Researcher: The target is an excisionase-family DNA binding domain protein from Desulfurispirillum indicum.

Its sequence is: MQDKLLPSECHVASSDKGMPDQLIGVNQIAEMLSISKDFVRKLDRTGEMPKSLKLGRRRLWKESEIEEWIARKLESRK

The starting minibinder is: MAAEIRRIIEEAYEIVEEYRRRNRGPDEDELILLGAAYIIRRLARRGPAEARRIYSSIIREFRRRLRRRRLLLR

Predicted structure:
Amino acid sequence: MQDKLLPSECHVASSDKGMPDQLIGVNQIAEMLSISKDFVRKLDRTGEMPKSLKLGRRRLWKESEIEEWIARKLESRK
Amino acid sequence: MAAEIRRIIEEAYEIVEEYRRRNRGPDEDELILLGAAYIIRRLARRGPAEARRIYSSIIREFRRRLRRRRLLLR
Repeated sequence: MQDKLLPSECHVASSDKGMPDQLIGVNQIAEMLSISKDFVRKLDRTGEMPKSLKLGRRRLWKESEIEEWIARKLESRK
Repeated sequence: MAAEIRRIIEEAYEIVEEYRRRNRGPDEDELILLGAAYIIRRLARRGPAEARRIYSSIIREFRRRLRRRRLLLR
């Protein structure tokens, strides 16, 4: 029940929430990060990625959640 | 502007190189993901969604550079 993660409501990227939050799929994530689709699917399967939304047969993520996950991954690289 | 982007790419490479030294045989995608995370973080500080449109192209340039380094190491 604590799925809403709001410790970073102040946003690392933007302080304004007027921007619509886009849903992006595996292809778009792979393109954004310049990695293979298979690698994105591996990250999802192992539970490293944020929780996906299922819309029909498509698996989608909120772009803001992907950006937050990326920021956390950078922090944990040590 | 072009110098700043080049600098960001160089910094991403340094982070990836350090990670590669500490970890045995990391996958190329893992290295790219780490560098991409750094680049996105740096560009997000510059401001709004406009930065979001350009970081894909900058990450592609970083990947191309990383692959050239790997080719030279062979």

Modeller: All structures and outcomes here are computed predictions, and none of the binding has been measured.

Researcher: The first step is R22Q+I32F+R41K. In the binder, Arg22 hydrogen-bonds to the backbone of target Lys78, Ile32 lies against target Ser34 and Ile35, and Arg41 rests on target Leu74. What happens?

Modeller: Predicted binding is weaker, and the variant has no reliable placement on the target. Shortening an arginine or crowding the target's loop with phenylalanine could be responsible, but the mutations cannot be judged separately. The starting sequence remains the working design.

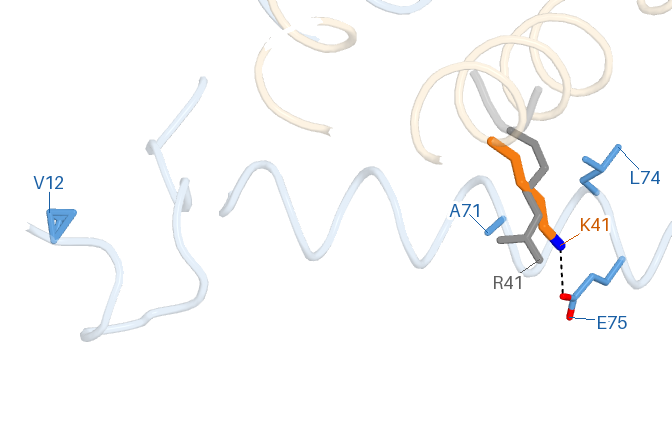
R41K near target Ala71, Leu74 and Glu75, with the old side chain gray, the new one orange and target residues blue. Each close-up shows one of several predicted models, with close polar atoms joined by dashes; the discussion ignores those that don't recur across predictions.

Researcher: What about Y38D? The binder's Tyr38, in helix 2, leans on target Leu74.

Modeller: The predicted effect is negative, with an uncertain binding position. Aspartate is short and charged, so it probably cannot cover a leucine as the aromatic ring does.

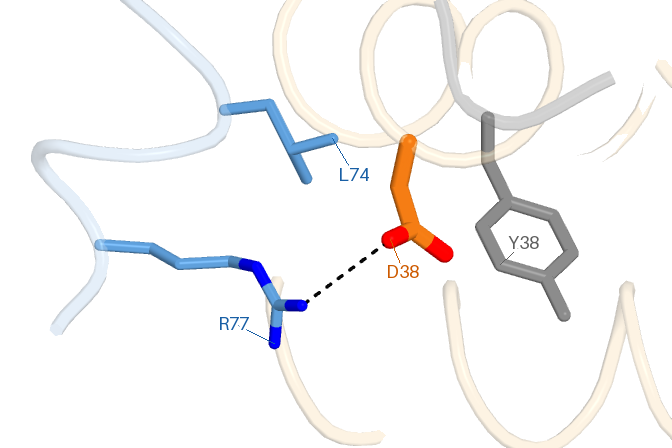
Y38D with target Leu74 and Arg77.

Researcher: Next is L33F. The binder's Leu33, also in helix 2, nestles against the target's own Leu33, Trp69 and Lys73.

Modeller: This variant is predicted to bind more weakly, and its docking is unresolved. Phenylalanine is still hydrophobic, which suggests that shape matters here as well as oiliness.

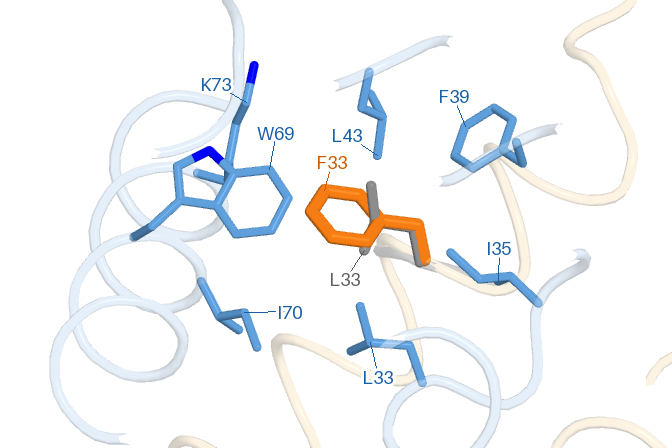
L33F among target Leu33, Ile35, Phe39, Trp69, Ile70 and Lys73.

Researcher: And A44R? Ala44, farther along binder helix 2, has no lasting contact with the target.

Modeller: The predicted effect is positive, so Arg44 joins the working design. It brushes target Glu67, Glu68 and Ala71. The contacts are light, but a long, positively charged side chain plausibly suits that acidic stretch of helix.

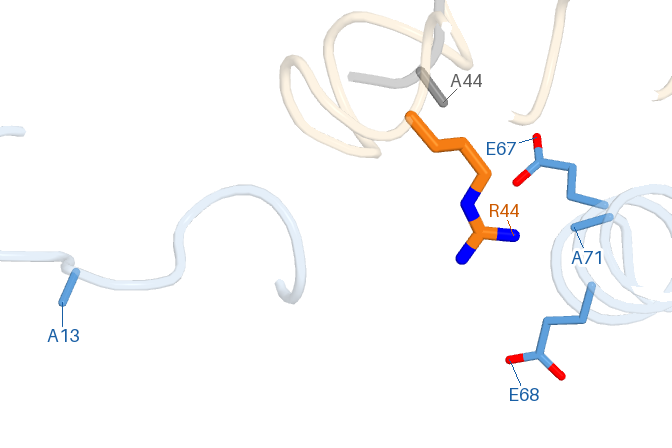
A44R with target Glu67, Glu68 and Ala71.

Researcher: Now A36W, in the middle of that binder helix, where alanine just grazes target Leu33.

Modeller: Predicted binding is much weaker, and no dependable complex emerges. If a methyl group already reaches the target, there is probably little room for tryptophan's double ring.

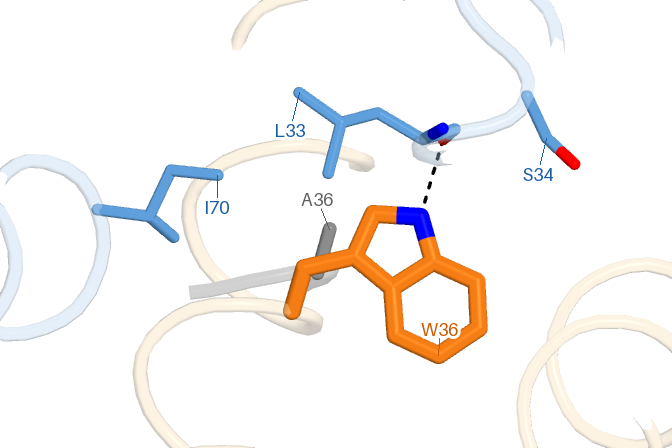
A36W with target Leu33, Ser34 and Ile70.

Researcher: How does L33V+Y55M fare? Binder Leu33 now sits against target Phe39 and Lys73. Tyr55, in binder helix 3, touches target Met32 and Glu67 and hydrogen-bonds to Glu63 and Glu67.

Modeller: The pair is predicted to be very harmful, leaving the binder's position in doubt. Valine has less reach than leucine, and methionine lacks tyrosine's hydroxyl. This step alone cannot say which matters.

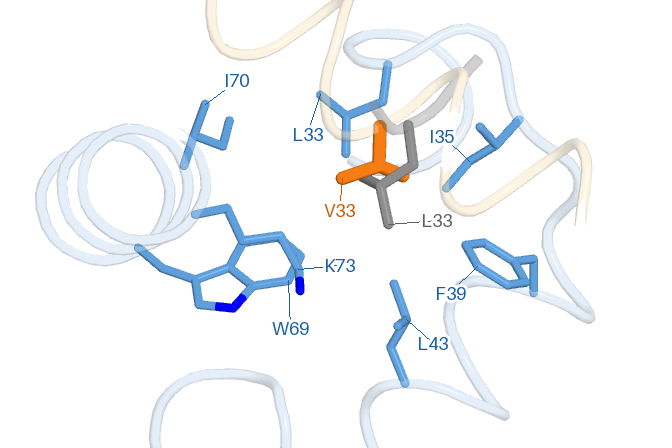
L33V among target Leu33, Ile35, Phe39, Trp69, Ile70 and Lys73.

Researcher: What does A36K do, replacing the binder alanine that lightly meets target Leu33?

Modeller: It has a strongly negative predicted effect, with no trustworthy docking. Lysine would bring a charge to a hydrophobic surface, but since tryptophan also fares badly, lack of space is the simpler inference.

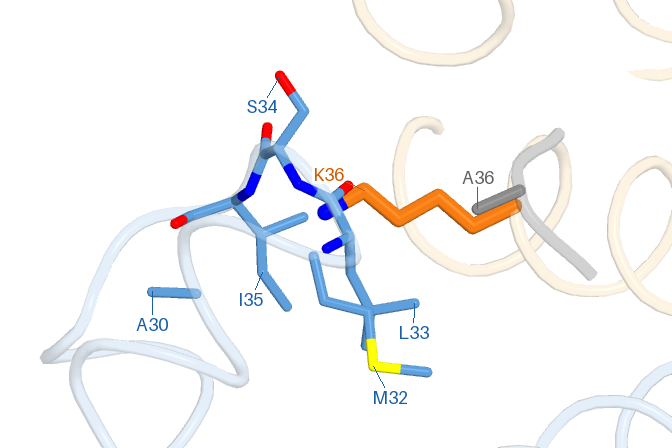
A36K overlaid on the earlier pose, with target Met32, Leu33, Ser34 and Ile35.

Researcher: Take D29K+Y55M. Binder Asp29, early in helix 2, lies against target Ile35 and Phe39 and hydrogen-bonds to Ser36. Tyr55 has its contacts with target Met32, Glu63 and Glu67.

Modeller: The variant is predicted to bind far more weakly and cannot be placed with confidence. Lysine reverses the charge and cannot accept a hydrogen bond as aspartate does, which may loosen the hold on the target's loop. The second mutation keeps that explanation tentative.

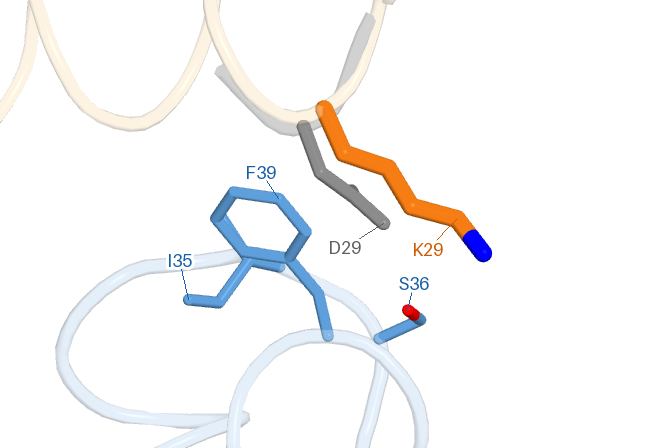
D29K overlaid on the earlier pose, with target Ile35, Ser36 and Phe39.

Researcher: And I40F? Ile40, in binder helix 2, makes light contact with target Leu33 and Ile70.

Modeller: Predicted binding is much weaker, and the arrangement of the complex is unclear. A light contact need not mean spare room, and the rigid ring may push the helices apart.

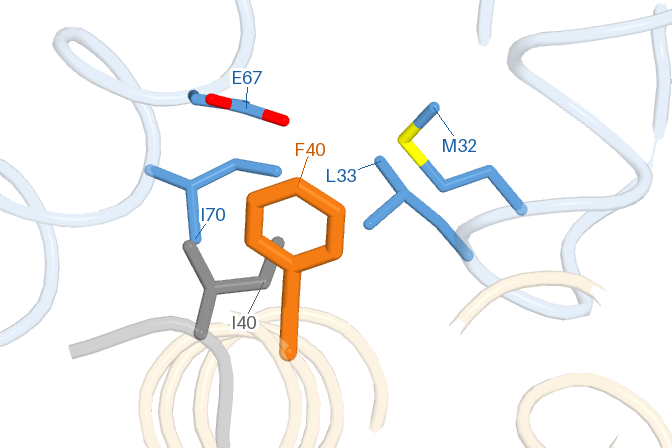
I40F with target Met32, Leu33, Glu67 and Ile70.

Researcher: Its neighbor in the binder, Arg41, rests on target Leu74. What about R41H?

Modeller: That is predicted to be harmful, with no clear binding position. Arginine's long stem can act as a hydrophobic surface while its charged tip stays in water. Histidine, like the earlier lysine, is shorter and may cover the leucine less well.

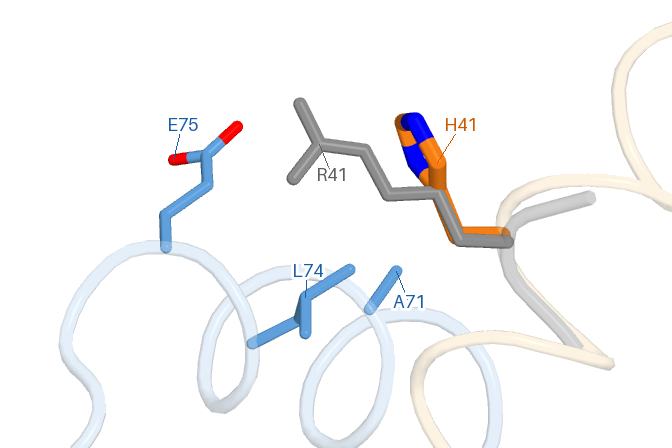
R41H with target Ala71, Leu74 and Glu75.

Researcher: Next comes A49Y, in binder helix 3, where alanine makes no regular target contact.

Modeller: It is predicted to be harmless but brings no advantage, so Ala49 stays. Tyrosine finds no lasting partner either, probably because this position lies outside the interface. Elsewhere, binder Ala36 settles against target Leu33.

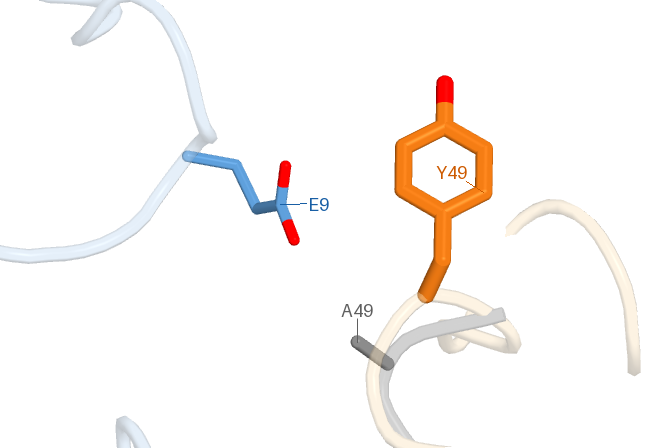
A49Y near target Glu9, with the earlier binder overlaid on the new pose.

Researcher: S56L+I59L+R63T all fall in binder helix 3. Ser56 skims target Met32, Ile59 contacts target Leu33, and Arg63 lies against target Ser34, hydrogen-bonding to its side chain and backbone.

Modeller: The predicted effect is strongly negative, and the docking is unreliable. Threonine is probably too short to preserve those hydrogen bonds, while the leucines reshape the adjoining surface. Any of these could contribute.

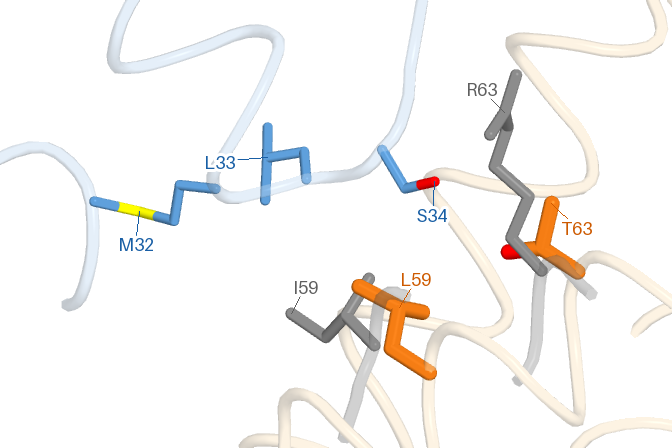
I59L and R63T with target Met32, Leu33 and Ser34.

Researcher: What of E30V+R52S+R63E? Glu30, in binder helix 2, grazes target Phe39. Binder Arg52 touches target Glu63 and forms a salt bridge with Glu67, and Arg63 bonds to target Ser34.

Modeller: Predicted binding is far weaker, with no settled pose. Serine cannot form the salt bridge, and glutamate cannot donate a hydrogen bond to a backbone carbonyl. Both are possible costs, though no mutation is isolated.

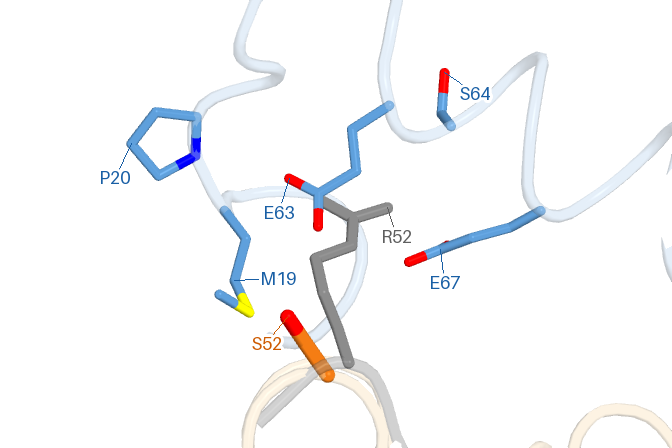
R52S overlaid on the earlier pose, with target Met19, Glu63, Ser64 and Glu67.

Researcher: And I59M by itself, where the binder's isoleucine meets target Leu33?

Modeller: It is predicted to be very harmful, and the binder's placement becomes doubtful. Methionine keeps the hydrophobic character, so isoleucine's compact, branched shape may be what counts, either against the target or within the binder.

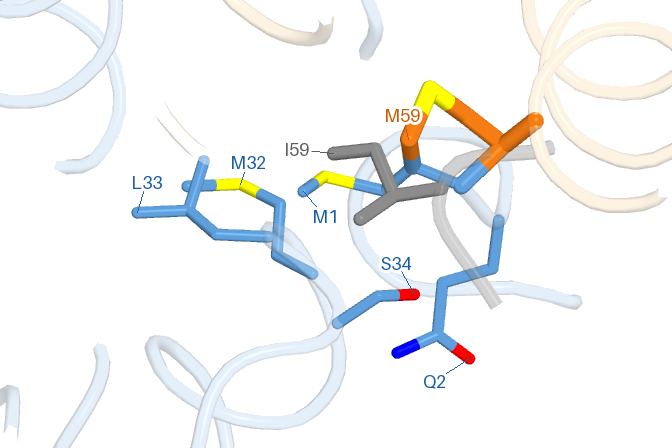
I59M with target Met32, Leu33 and Ser34.

Researcher: Consider R63K+R65E, in binder helix 3. Arg63 has its hydrogen bonds to target Ser34, while Arg65 has no steady partner on the target.

Modeller: The variant is predicted to bind more tightly, and both mutations enter the working design. Lys63 keeps the bond to the backbone of target Ser34, and Glu65 stays clear of the target. Unlike threonine or glutamate, lysine remains a long, positive hydrogen-bond donor. The contacts do not explain the gain, though Glu65 might ease repulsion in this arginine-rich helix.

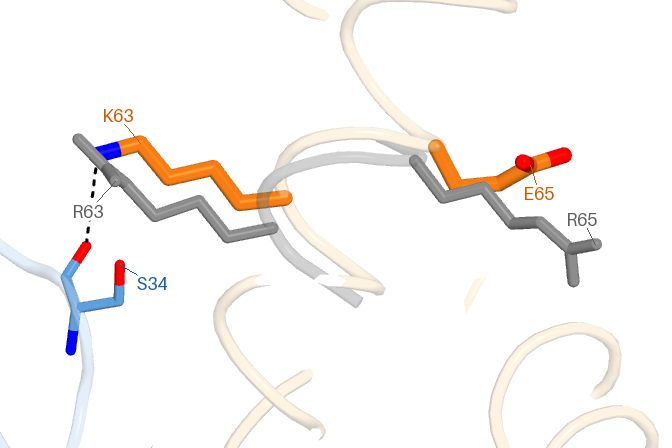
R63K and R65E with target Ser34.

Researcher: How about S56A? The binder's Ser56 only brushes target Glu31 and Met32.

Modeller: Predicted binding is essentially unchanged, and Ser56 is retained. Alanine still grazes target Met32, against which binder Tyr55 now also rests. The serine hydroxyl seems to add little.

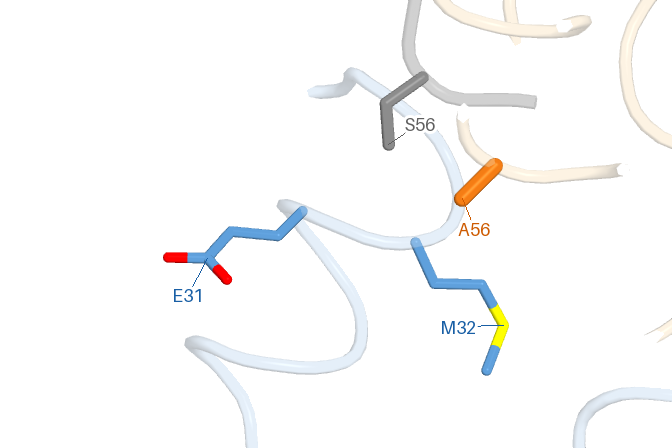
S56A with target Glu31 and Met32.

Researcher: What does Y55M do alone? In the working design, Tyr55 lies against target Glu67 without its earlier hydrogen bonds.

Modeller: Predicted binding is stronger, so Met55 is kept. It contacts both target Met32 and Glu67, and its flexible chain may fit between them more easily than a ring. This points to L33V and D29K as the likelier causes of the earlier losses, although the binder has changed since then.

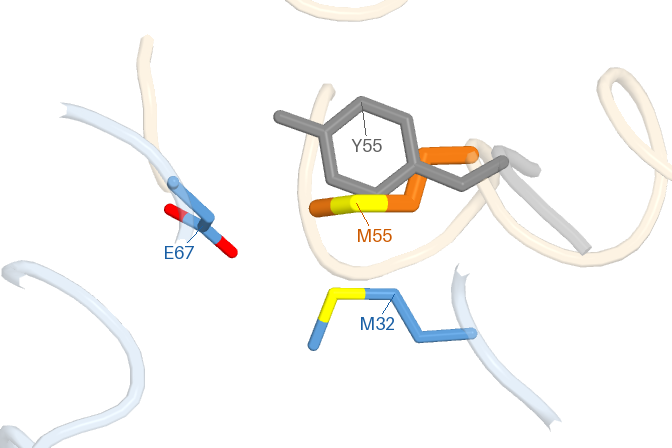
Y55M with target Met32 and Glu67.

Researcher: Then there is E30W+A37L+I40K, in binder helix 2. Glu30 skims target Phe39, while Ala37 and Ile40 both sit against target Ile70.

Modeller: The predicted effect is heavily negative, with no reliable complex. Leucine may crowd target Ile70, lysine may bury a charge beside it, and tryptophan adds bulk. Their separate shares are unknown, and none is kept.

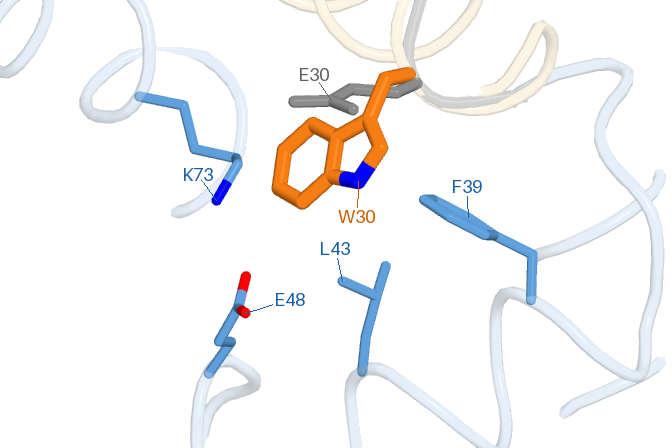
E30W overlaid on the earlier pose, with target Phe39, Leu43, Glu48 and Lys73.

Researcher: And A2S+D27E+R52A? Binder Ala2 has no regular target contact, and Asp27, in the loop before helix 2, touches target Phe39. Binder Arg52 meets target Met19 and forms salt bridges with Glu63 and Glu67.

Modeller: Together they are predicted to be helpful, and all are carried forward. Glu27 still touches target Phe39 and adds a salt bridge to Lys42, plausibly through its extra length. Ser2 and Ala52 have no lasting target contact. Binder Ile15 gains contact with target Arg77, and binder Leu33 with target Leu33 and Trp69, while binder Met55 leaves target Glu67 and binder Ile59 leaves target Leu33. No single mutation can take the credit, but the Arg52 salt bridges appear dispensable here, so their loss may not explain the result with R52S.

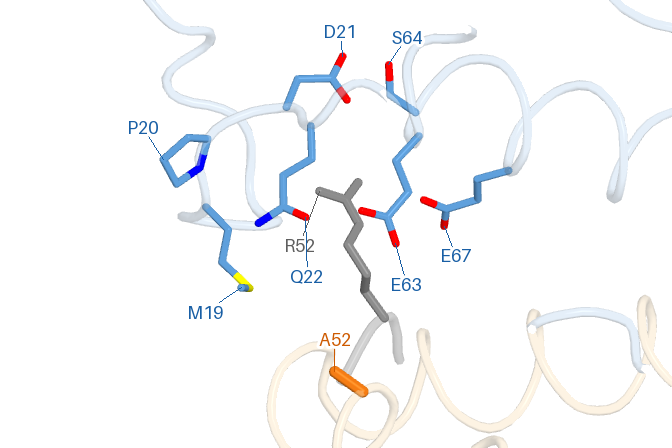
R52A with target Met19, Glu63, Ser64 and Glu67.

Researcher: Which design comes out best overall?

Modeller: The one carrying A2S+D27E+A44R+R52A+Y55M+R63K+R65E. Its predicted binding is far stronger than the starting design's, and its interface is modelled with confidence.

Its sequence is: MSAEIRRIIEEAYEIVEEYRRRNRGPEEDELILLGAAYIIRRLRRRGPAEAARIMSSIIREFKRELRRRRLLLR

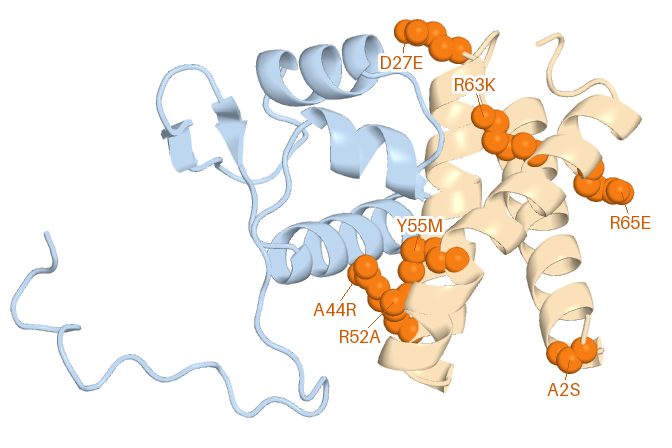
The final complex, with the target pale blue, the binder pale orange and side chains that differ from the start as orange spheres.

Researcher: What does this target want from a binder?

Modeller: The predictions favor a closely fitted hydrophobic face on binder helix 2. Leu33 meets target Leu33, Trp69 and Lys73, the small Ala36 and Ala37 allow a close approach, and Ile40 covers target Met32 and Ile70. Binder Tyr38 and the long Arg41 lie over target Leu74, while binder Ile15 and Leu34 flank target Arg77. In binder helix 3, methionine is favored over tyrosine at 55 and isoleucine over methionine at 59, though neither keeps a steady target contact in the final model.

Around that core, the predictions favor matching polar groups. Binder Asp29 hydrogen-bonds to target Ser36, Lys63 bonds to target Ser34, and Ile32 lies along the same target loop. Binder Glu27 pairs with target Lys42, and Arg44 now forms salt bridges with target Glu63 and Glu67.

The changes to avoid, by these predictions, are large side chains at binder position 36, phenylalanine at 33 or 40, and shorter polar replacements at 38 or 41. Valine at 33, lysine at 29, and threonine or glutamate at 63 also look unfavorable, although that evidence comes only from combined mutations.